Interviewer: The target is a putative pre-16S rRNA nuclease from Thermanaerovibrio, possibly just one domain of it: MDSSMGRVMALDLGEVRIGVALSDPSRSFASPLEVLKMEEGWPLKVKELVERNSVTLIVVGLPIRTDGSSGPEVQRVMGWLEELKAVVQQVEIVTVDERFTTSIAQRFLLEGDVRREKRKGKVDKVAAALMLQDYLNSRRGS

The starting design is a 66-residue minibinder: QRPLTPAERAGLRLIQYRRIIQEAFGAPVTEAGADRLADLISPRLNPAQRAAVRRAAEEYKRSLRQ

Predicted complex (target, then binder):
């Protein structure tokens, strides 16, 4: 069956915004999709995207510190994951280390010539897509 | 198939990251931007290794046009 695997979605969960990225059906390429507000009802908005895009796997970034330890920020993400699991019950959710990709997105866009208004709301979905692409690459190494 | 070298892996990531950024902004990443991106992706490579990363990225891009 073509596309039997479904798409992979990546979420970069933050206190203000959620970056969303999607893979293609063959799980080869990640693309930035959109940015959601982190607000009451956000798990239902994610569920709508999951259903609309035939998502079967969600990858969530964990803000693990460079020394590998977990601080309050990881606990916050884990709490959000529990909210999401309660709403999106039939979709597998895995976590990945986001330290590298989030840092790259932020540093590239802030240190580059990208105007502040063009950056607004885009860093988060870029970070999600970079993270997703790395995840997809890791799965191809069978 | 043999595994990719570190330079080949970095070159592939450069192409992929550059595409993603260009998609999000609807505009090309400049060559200066690509240089900065390569340095962010591979901060511990010496100059020769970074050049190999850029060569791998260009070779891959050329293969796509054929």
């Amino acid at each position: 069956m073509d596309s039997s695997m479904g798409r992979v979605m990546a979420l970069d969960l933050g206190e203000v915004r959620i970056g969303v990225a999607l893979s293609d059906p063959s799980r080869s390429f990640a693309s930035p999709l959109e940015v959601l507000k982190m607000e009451e009802g956000w798990p239902l908005k994610v569920k709508e995207l999951v259903e609309r895009n035939s998502v079967t796997l969600i990858v969530v970034g964990l803000p693990i510190r460079t020394d590998g330890s977990s601080g309050p920020e990881v606990q916050r993400v884990m709490g959000w994951l529990e909210e999401l699991k309660a709403v999106v019950q039939q979709v597998e959710i895995v976590t990945v280390d986001e330290r590298f990709t989030t840092s790259i997105a932020q540093r590239f866009l802030l240190e580059g010539d990208v105007r502040r208004e063009k950056r607004k709301g885009k860093v988060d979905k870029v970070a999600a897509a970079l993270m997703l692409q790395d995840y997809l690459n890791s799965r191809r190494g069978s | 198939q043999r595994p990719l070298t570190p330079a080949e892996r970095a070159g592939l990531r450069l192409i992929q990251y550059r595409r993603i950024i260009q998609e999000a902004f609807g505009a090309p990443v400049t060559e200066a931007g690509a240089d900065r991106l390569a340095d962010l992706i591979s901060p511990r490579l010496n100059p020769a290794q970074r050049a190999a990363v850029r060569r791998a990225a260009e070779e891959y891009k050329r293969s796509l046009r054929q």

How does it sit on the target?

Designer: Everything here, structures and outcomes alike, comes from a predictive model and is untested by experiment. The binder's first helix makes most of the contacts. Its Tyr17 and Ile20 lie against a largely hydrophobic surface including the target's Ile104, Ala129 and Leu130, and its Phe25 reaches the target's Leu109 and Val114. Binder Arg13, Gln16 and Glu23 make polar links to target Asp134, Asn137 and Ser31, respectively. Binder Ile21 joins Leu37 and Leu40, from the second helix, around the target's Phe108.

Interviewer: What does the mutation E59R do?

Designer: The prediction is essentially unchanged, so the starting design remains the current lead. Position 59 is in the binder's third helix, and neither glutamate nor arginine makes lasting contact with the target.

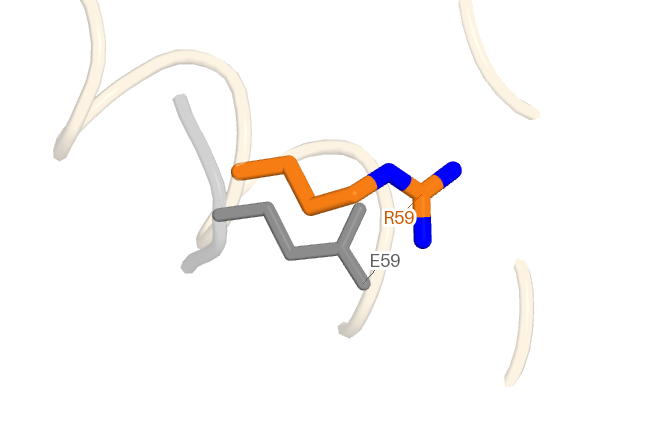
E59R, with the old side chain gray and the new one orange; target residues, blue in these close-ups, are too distant to be drawn. These views use one predicted model apiece and draw its polar contacts as dashes; only those that persist from model to model count as bonds in the text.

Interviewer: And R13F?

Designer: It comes out ahead in the prediction and becomes the current lead. Arginine had a salt bridge to the target's Asp134 and lay against its Phe100, whereas phenylalanine only grazes Asp134 and Asn137. Binder Arg44 now meets Phe100, but the contacts don't clearly explain the gain.

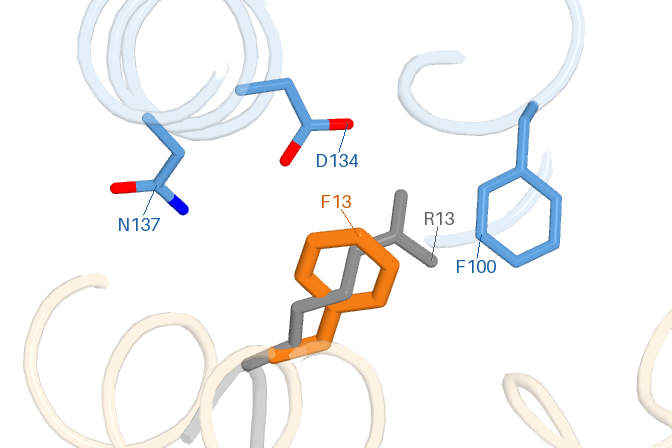
R13F beside target Phe100, Asp134 and Asn137.

Interviewer: How about F25L?

Designer: That candidate is computed to be about level, and is not kept. At this end of the first helix, leucine holds the target's Leu109 and Val114 but gives up Lys118 and Lys122, while binder Val29 gains target Phe108. An aromatic ring seems unnecessary here.

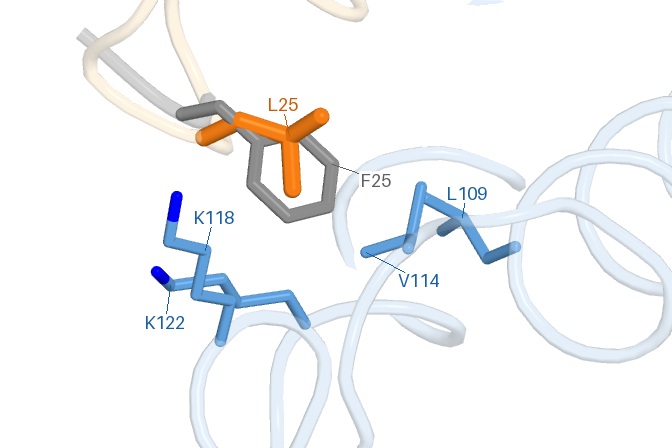
F25L with target Leu109, Val114, Lys118 and Lys122.

Interviewer: What happens with I21F?

Designer: It is expected to be a weaker binder. Isoleucine touches the target's Phe108, and the ring adds Ile104, Ala105, Leu109, Val126 and Leu130. More contact need not mean a better fit: the larger side chain may crowd this hydrophobic site.

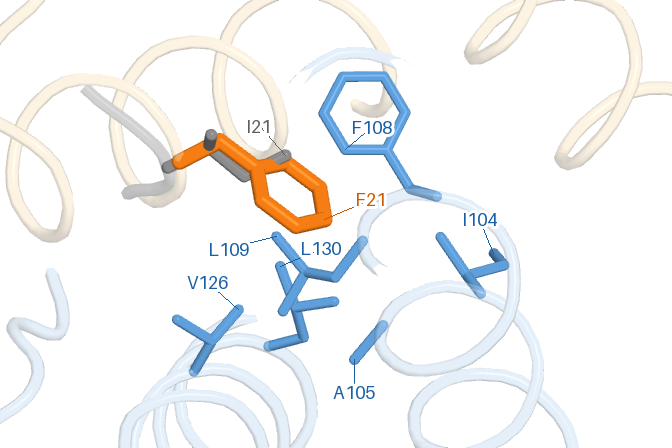
I21F among target Ile104, Ala105, Phe108, Leu109, Val126 and Leu130.

Interviewer: What about Q16L, E23R, F25E and L40Q together?

Designer: The combination is computed to be highly unfavorable, and the binder can no longer be placed reliably. It removes the side chains that hydrogen-bonded to target Asn137 and Ser31, and puts polar groups where hydrophobic ones met target Leu109 and Phe108. Any of these could contribute.

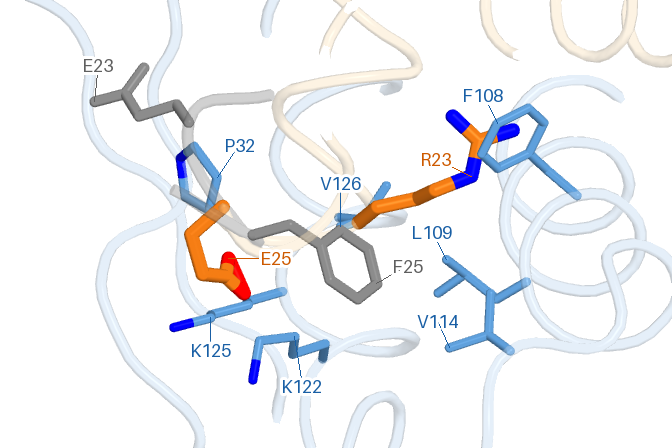
F25E and E23R overlaid on the earlier design's pose, near target Pro32, Leu109, Val114 and Lys122.

Interviewer: And I15S, Q22E, F25L and A27E together?

Designer: This candidate is expected to be a stronger binder, and the current lead takes all four mutations. Binder Glu27, in a loop, forms a salt bridge with the target's Lys118, where alanine made no lasting contact. Leu25 keeps target Leu109 and Val114, and positions 15 and 22 stay off the interface. Binder Ile20 and Val29 gain target Ala30 and Phe108, respectively, while binder Arg19 loses its hydrogen bond to target Gln133. The charge pair is a plausible help, but no candidate isolates it.

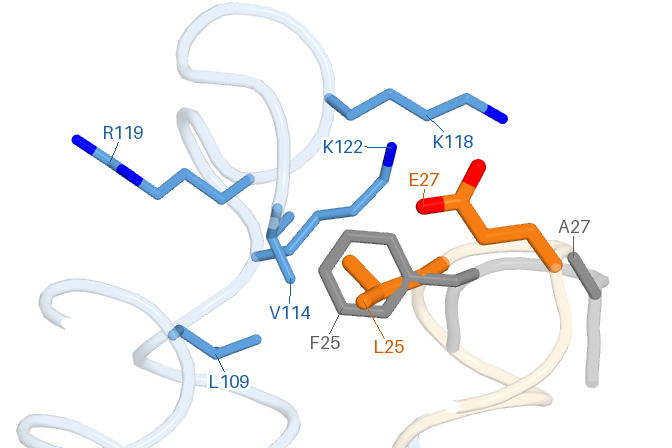
F25L and A27E with target Leu109, Val114, Lys118, Arg119 and Lys122.

Interviewer: What does the reversal, F13R, do?

Designer: It is computed to be favorable and joins the current lead. Phenylalanine only brushed the target's Asn137, while arginine restores the salt bridge to Asp134. Since the opposite swap came out ahead earlier, the preference here may depend on the rest of the binder.

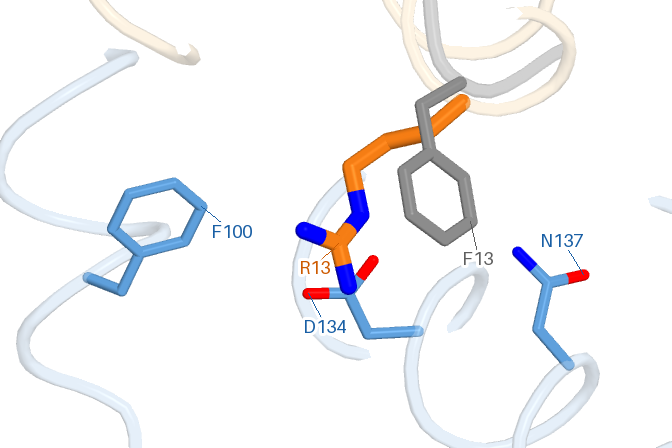
F13R near target Phe100, Asp134 and Asn137.

Interviewer: How does Q16Y fare?

Designer: The prediction hardly moves, so glutamine stays. Tyrosine lies against the target's Phe29, Gln133 and Asn137, and hydrogen-bonds to Arg140 instead of Asn137. That looks like an even trade.

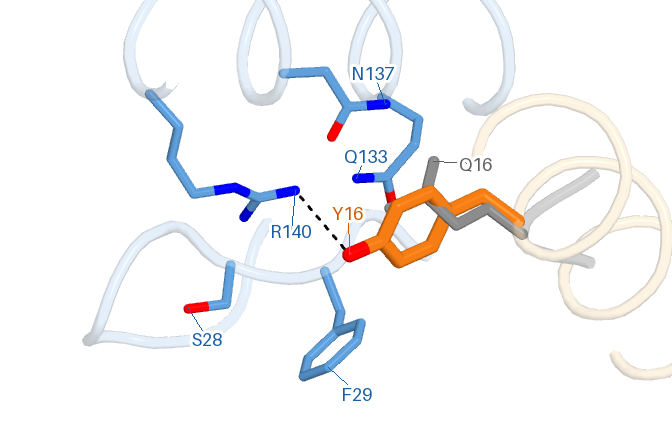
Q16Y with target Phe29, Gln133, Asn137 and Arg140.

Interviewer: And R44I?

Designer: It comes out neither ahead nor behind, and is not adopted. From this binder loop, either side chain rests against the target's Phe100, which suggests that the contact needs no charge. Binder Tyr17 also gains Phe100, and binder Arg36 gains target Phe108, without a net benefit.

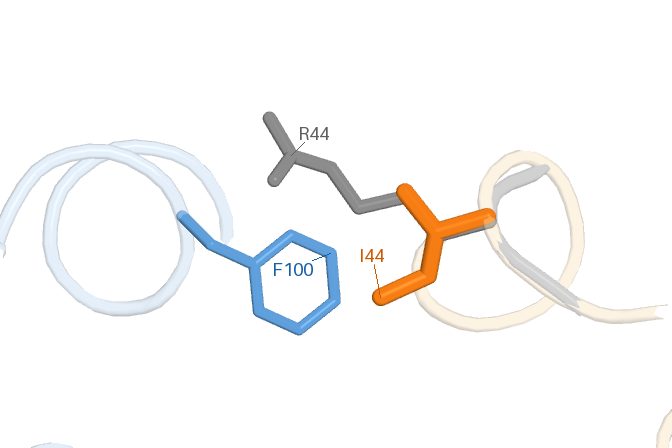
R44I beside target Phe100.

Interviewer: What about Q16H?

Designer: Predicted binding is much the same, and the current lead stands. Histidine touches the target's Phe29 and Gln133 but lacks the hydrogen bond to Asn137. Among other shifts, binder Arg19 regains its bond to Gln133, and binder Glu27 loses its salt bridge to target Lys118, so that bridge may not be essential.

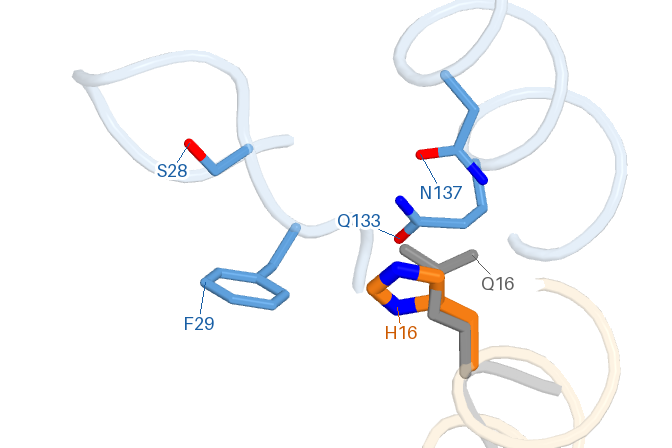
Q16H with target Phe29, Gln133 and Asn137.

Interviewer: What comes of I20V?

Designer: The candidate falls behind in the prediction. Valine keeps the target's Pro32, Ala129 and Leu130 but no longer reaches Ala30 or Gln133, and binder Arg44 leaves target Phe100. Isoleucine's extra carbon probably helps fill this site between the target's strand and helix.

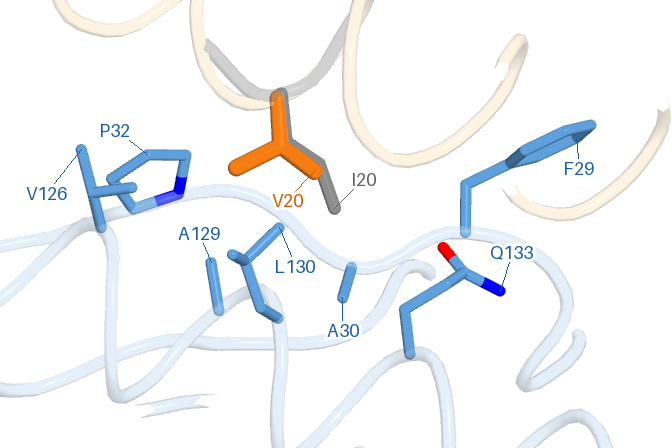
I20V among target Ala30, Pro32, Ala129, Leu130 and Gln133.

Interviewer: And R36T?

Designer: It is computed to be neutral, so arginine remains. Threonine, in the second helix, gives up the hydrogen bond to the backbone of target Arg107, keeps Glu111 and Gly112, and adds Phe108. Binder Ala32 gains target Asp113, while binder Leu25 loses target Leu109. The changes appear to balance.

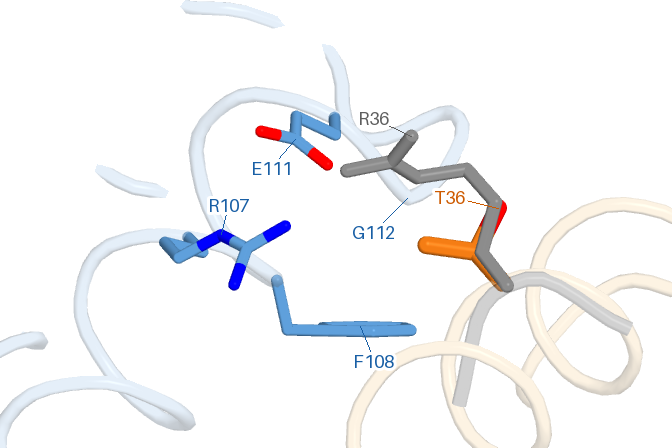
R36T with target Arg107, Phe108, Glu111 and Gly112.

Interviewer: How do Y17W, A24N, A32G and L37D fare together?

Designer: They come out far behind, with no dependable placement of the binder. Tyrosine's hydrogen bond to target Asp134 is removed, and a charged aspartate replaces the leucine against target Phe108. Both alanines were only marginal contacts, though glycine could loosen the second helix. The effects can't be separated.

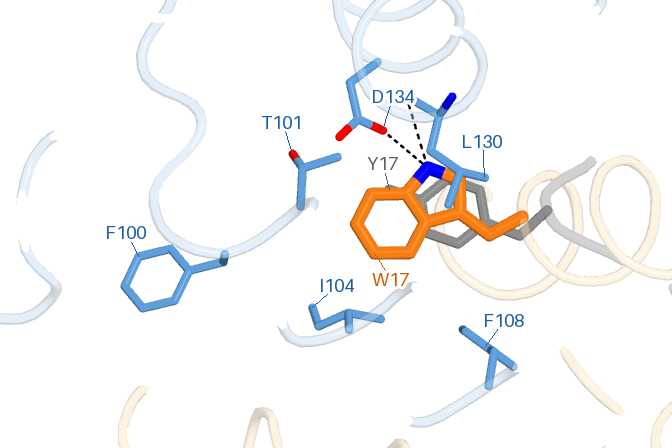
Y17W with target Phe100, Ile104, Phe108, Leu130 and Asp134.

Interviewer: What about R19K, I20L, G33V and R36K?

Designer: This candidate is expected to be a much weaker binder. Leu20 keeps only the target's Ala129 and Leu130, Lys19 makes no lasting contact, and binder Glu23 loses target Ser31 and Pro32. Binder Val33 and Lys36 meet target Phe108, and Lys36 pairs with target Glu111. Losing hold of the target's strand may outweigh those additions, though no single mutation can be blamed.

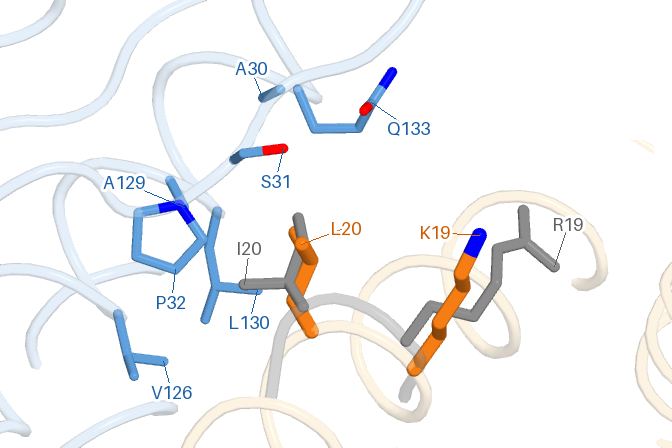
I20L and R19K near target Ala30, Ser31, Pro32, Ala129 and Leu130.

Interviewer: And R13K, Y17W, G33K and L40R?

Designer: The prediction puts this set well behind the current lead. Both the salt bridge from position 13 and the hydrogen bond from position 17 to target Asp134 disappear. Binder Lys33 reaches target Phe108 and Gly112. Binder Arg40 pairs with target Glu111, but abandons Ile104 and Phe108 and sits near the like-charged Arg107. Lost bonds, lost packing and repulsion could all play a part.

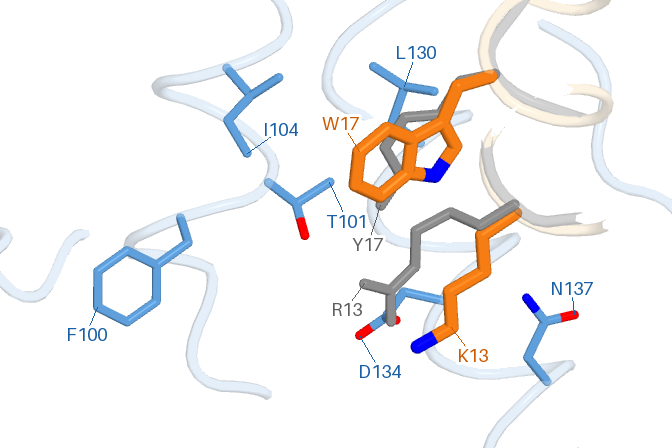
Y17W and R13K near target Ile104, Leu130, Asp134 and Asn137.

Interviewer: What does L40I do?

Designer: It is computed to be unfavorable. Both side chains touch the target's Ile104, Arg107 and Phe108, so the contacts don't explain it. Isoleucine branches closer to the backbone, which may suit the binder's helix less well.

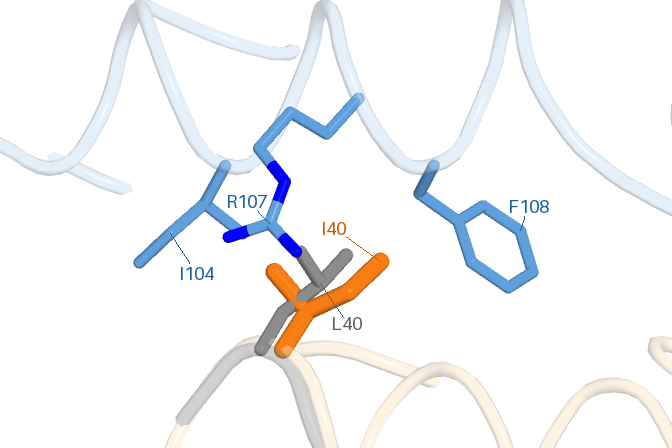
L40I against target Ile104, Arg107 and Phe108.

Interviewer: And L37P?

Designer: Much weaker binding is expected, and the model finds no convincing position for the binder. Leucine lay against the target's Phe108. Proline is shorter and cannot donate a backbone hydrogen bond, so it probably disrupts the second helix as well as that contact.

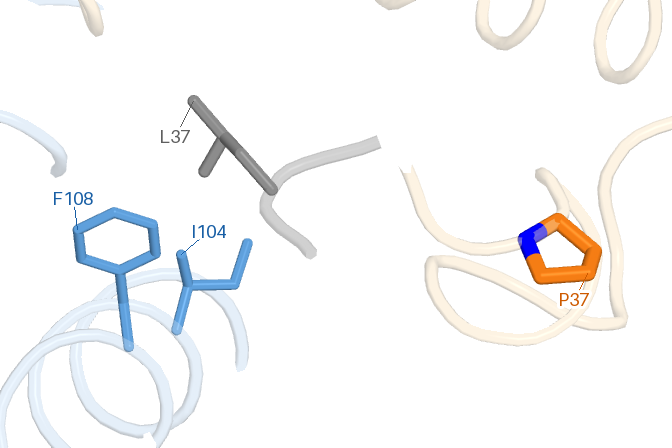
L37P overlaid on the earlier design's pose, near target Ile104 and Phe108.

Interviewer: How about I41R?

Designer: That one comes out behind in the prediction. Isoleucine only skims the target's Phe100 and Ile104, and arginine skims Ile104 alone, while binder Arg36 gains target Phe108. These shifts explain little, though a charge may be poorly suited to the edge of a hydrophobic patch.

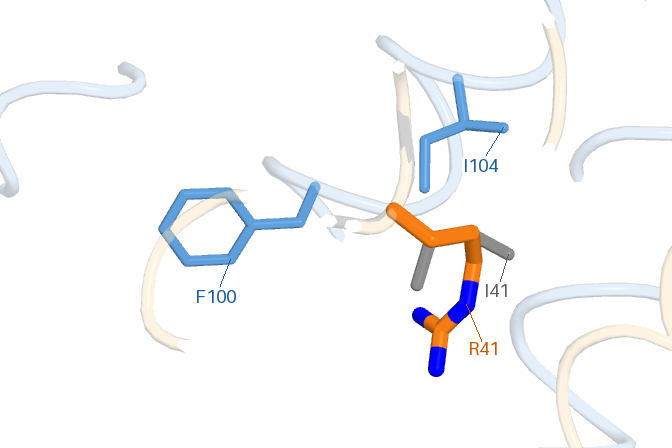
I41R near target Phe100 and Ile104.

Interviewer: What happens with Y17F, E23T, L37F and R44H?

Designer: Together they are computed to be unfavorable. Phe17 lacks the hydroxyl that bonded to target Asp134, and binder Arg13 loses its salt bridge there too. Thr23 drops the hydrogen bond to target Ser31, Phe37 scarcely meets target Phe108, and His44 keeps target Phe100. The missing polar links are a plausible cause, but their share is unknown.

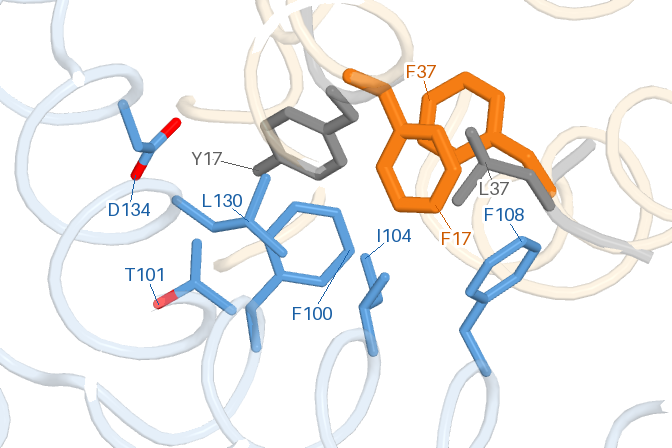
Y17F and L37F near target Ile104, Phe108, Leu130 and Asp134.

Interviewer: Which design is best overall?

Designer: It is the one carrying I15S, Q22E, F25L and A27E, with Arg13 restored: QRPLTPAERAGLRLSQYRRIIEEALGEPVTEAGADRLADLISPRLNPAQRAAVRRAAEEYKRSLRQ

It comes out far ahead of the starting design in the prediction, and its interface is modelled with confidence.

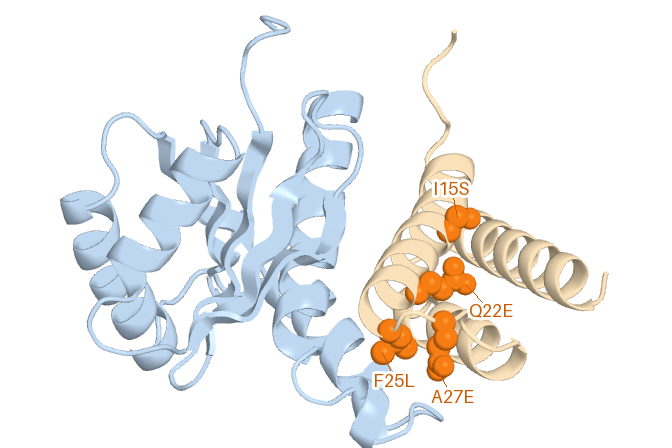
The final complex, with the target pale blue, the binder pale orange and the side chains that differ from the start as orange spheres.

Interviewer: So what does this target want from a binder?

Designer: The predictions favor a closely fitted hydrophobic center. That means isoleucine at binder position 20, against target Pro32, Ala129 and Leu130, with Ile21, Leu37 and Leu40 around target Phe108. Position 25 can be leucine or phenylalanine, facing target Leu109 and Val114.

Around that center, the favored design has binder Arg13 and Tyr17 bonded to target Asp134, binder Glu23 to target Ser31, and binder Glu27 to target Lys118. Support for the last three comes only from combined mutations, and arginine's advantage depends on context. Binder positions 16, 36 and 44 tolerate the alternatives tried singly.

The predictions argue against shrinking position 20, enlarging 21, or putting proline at 37, isoleucine at 40 or arginine at 41. Less directly, they discourage placing charges at the hydrophobic contacts or giving up the bonds to target Asp134 and Ser31.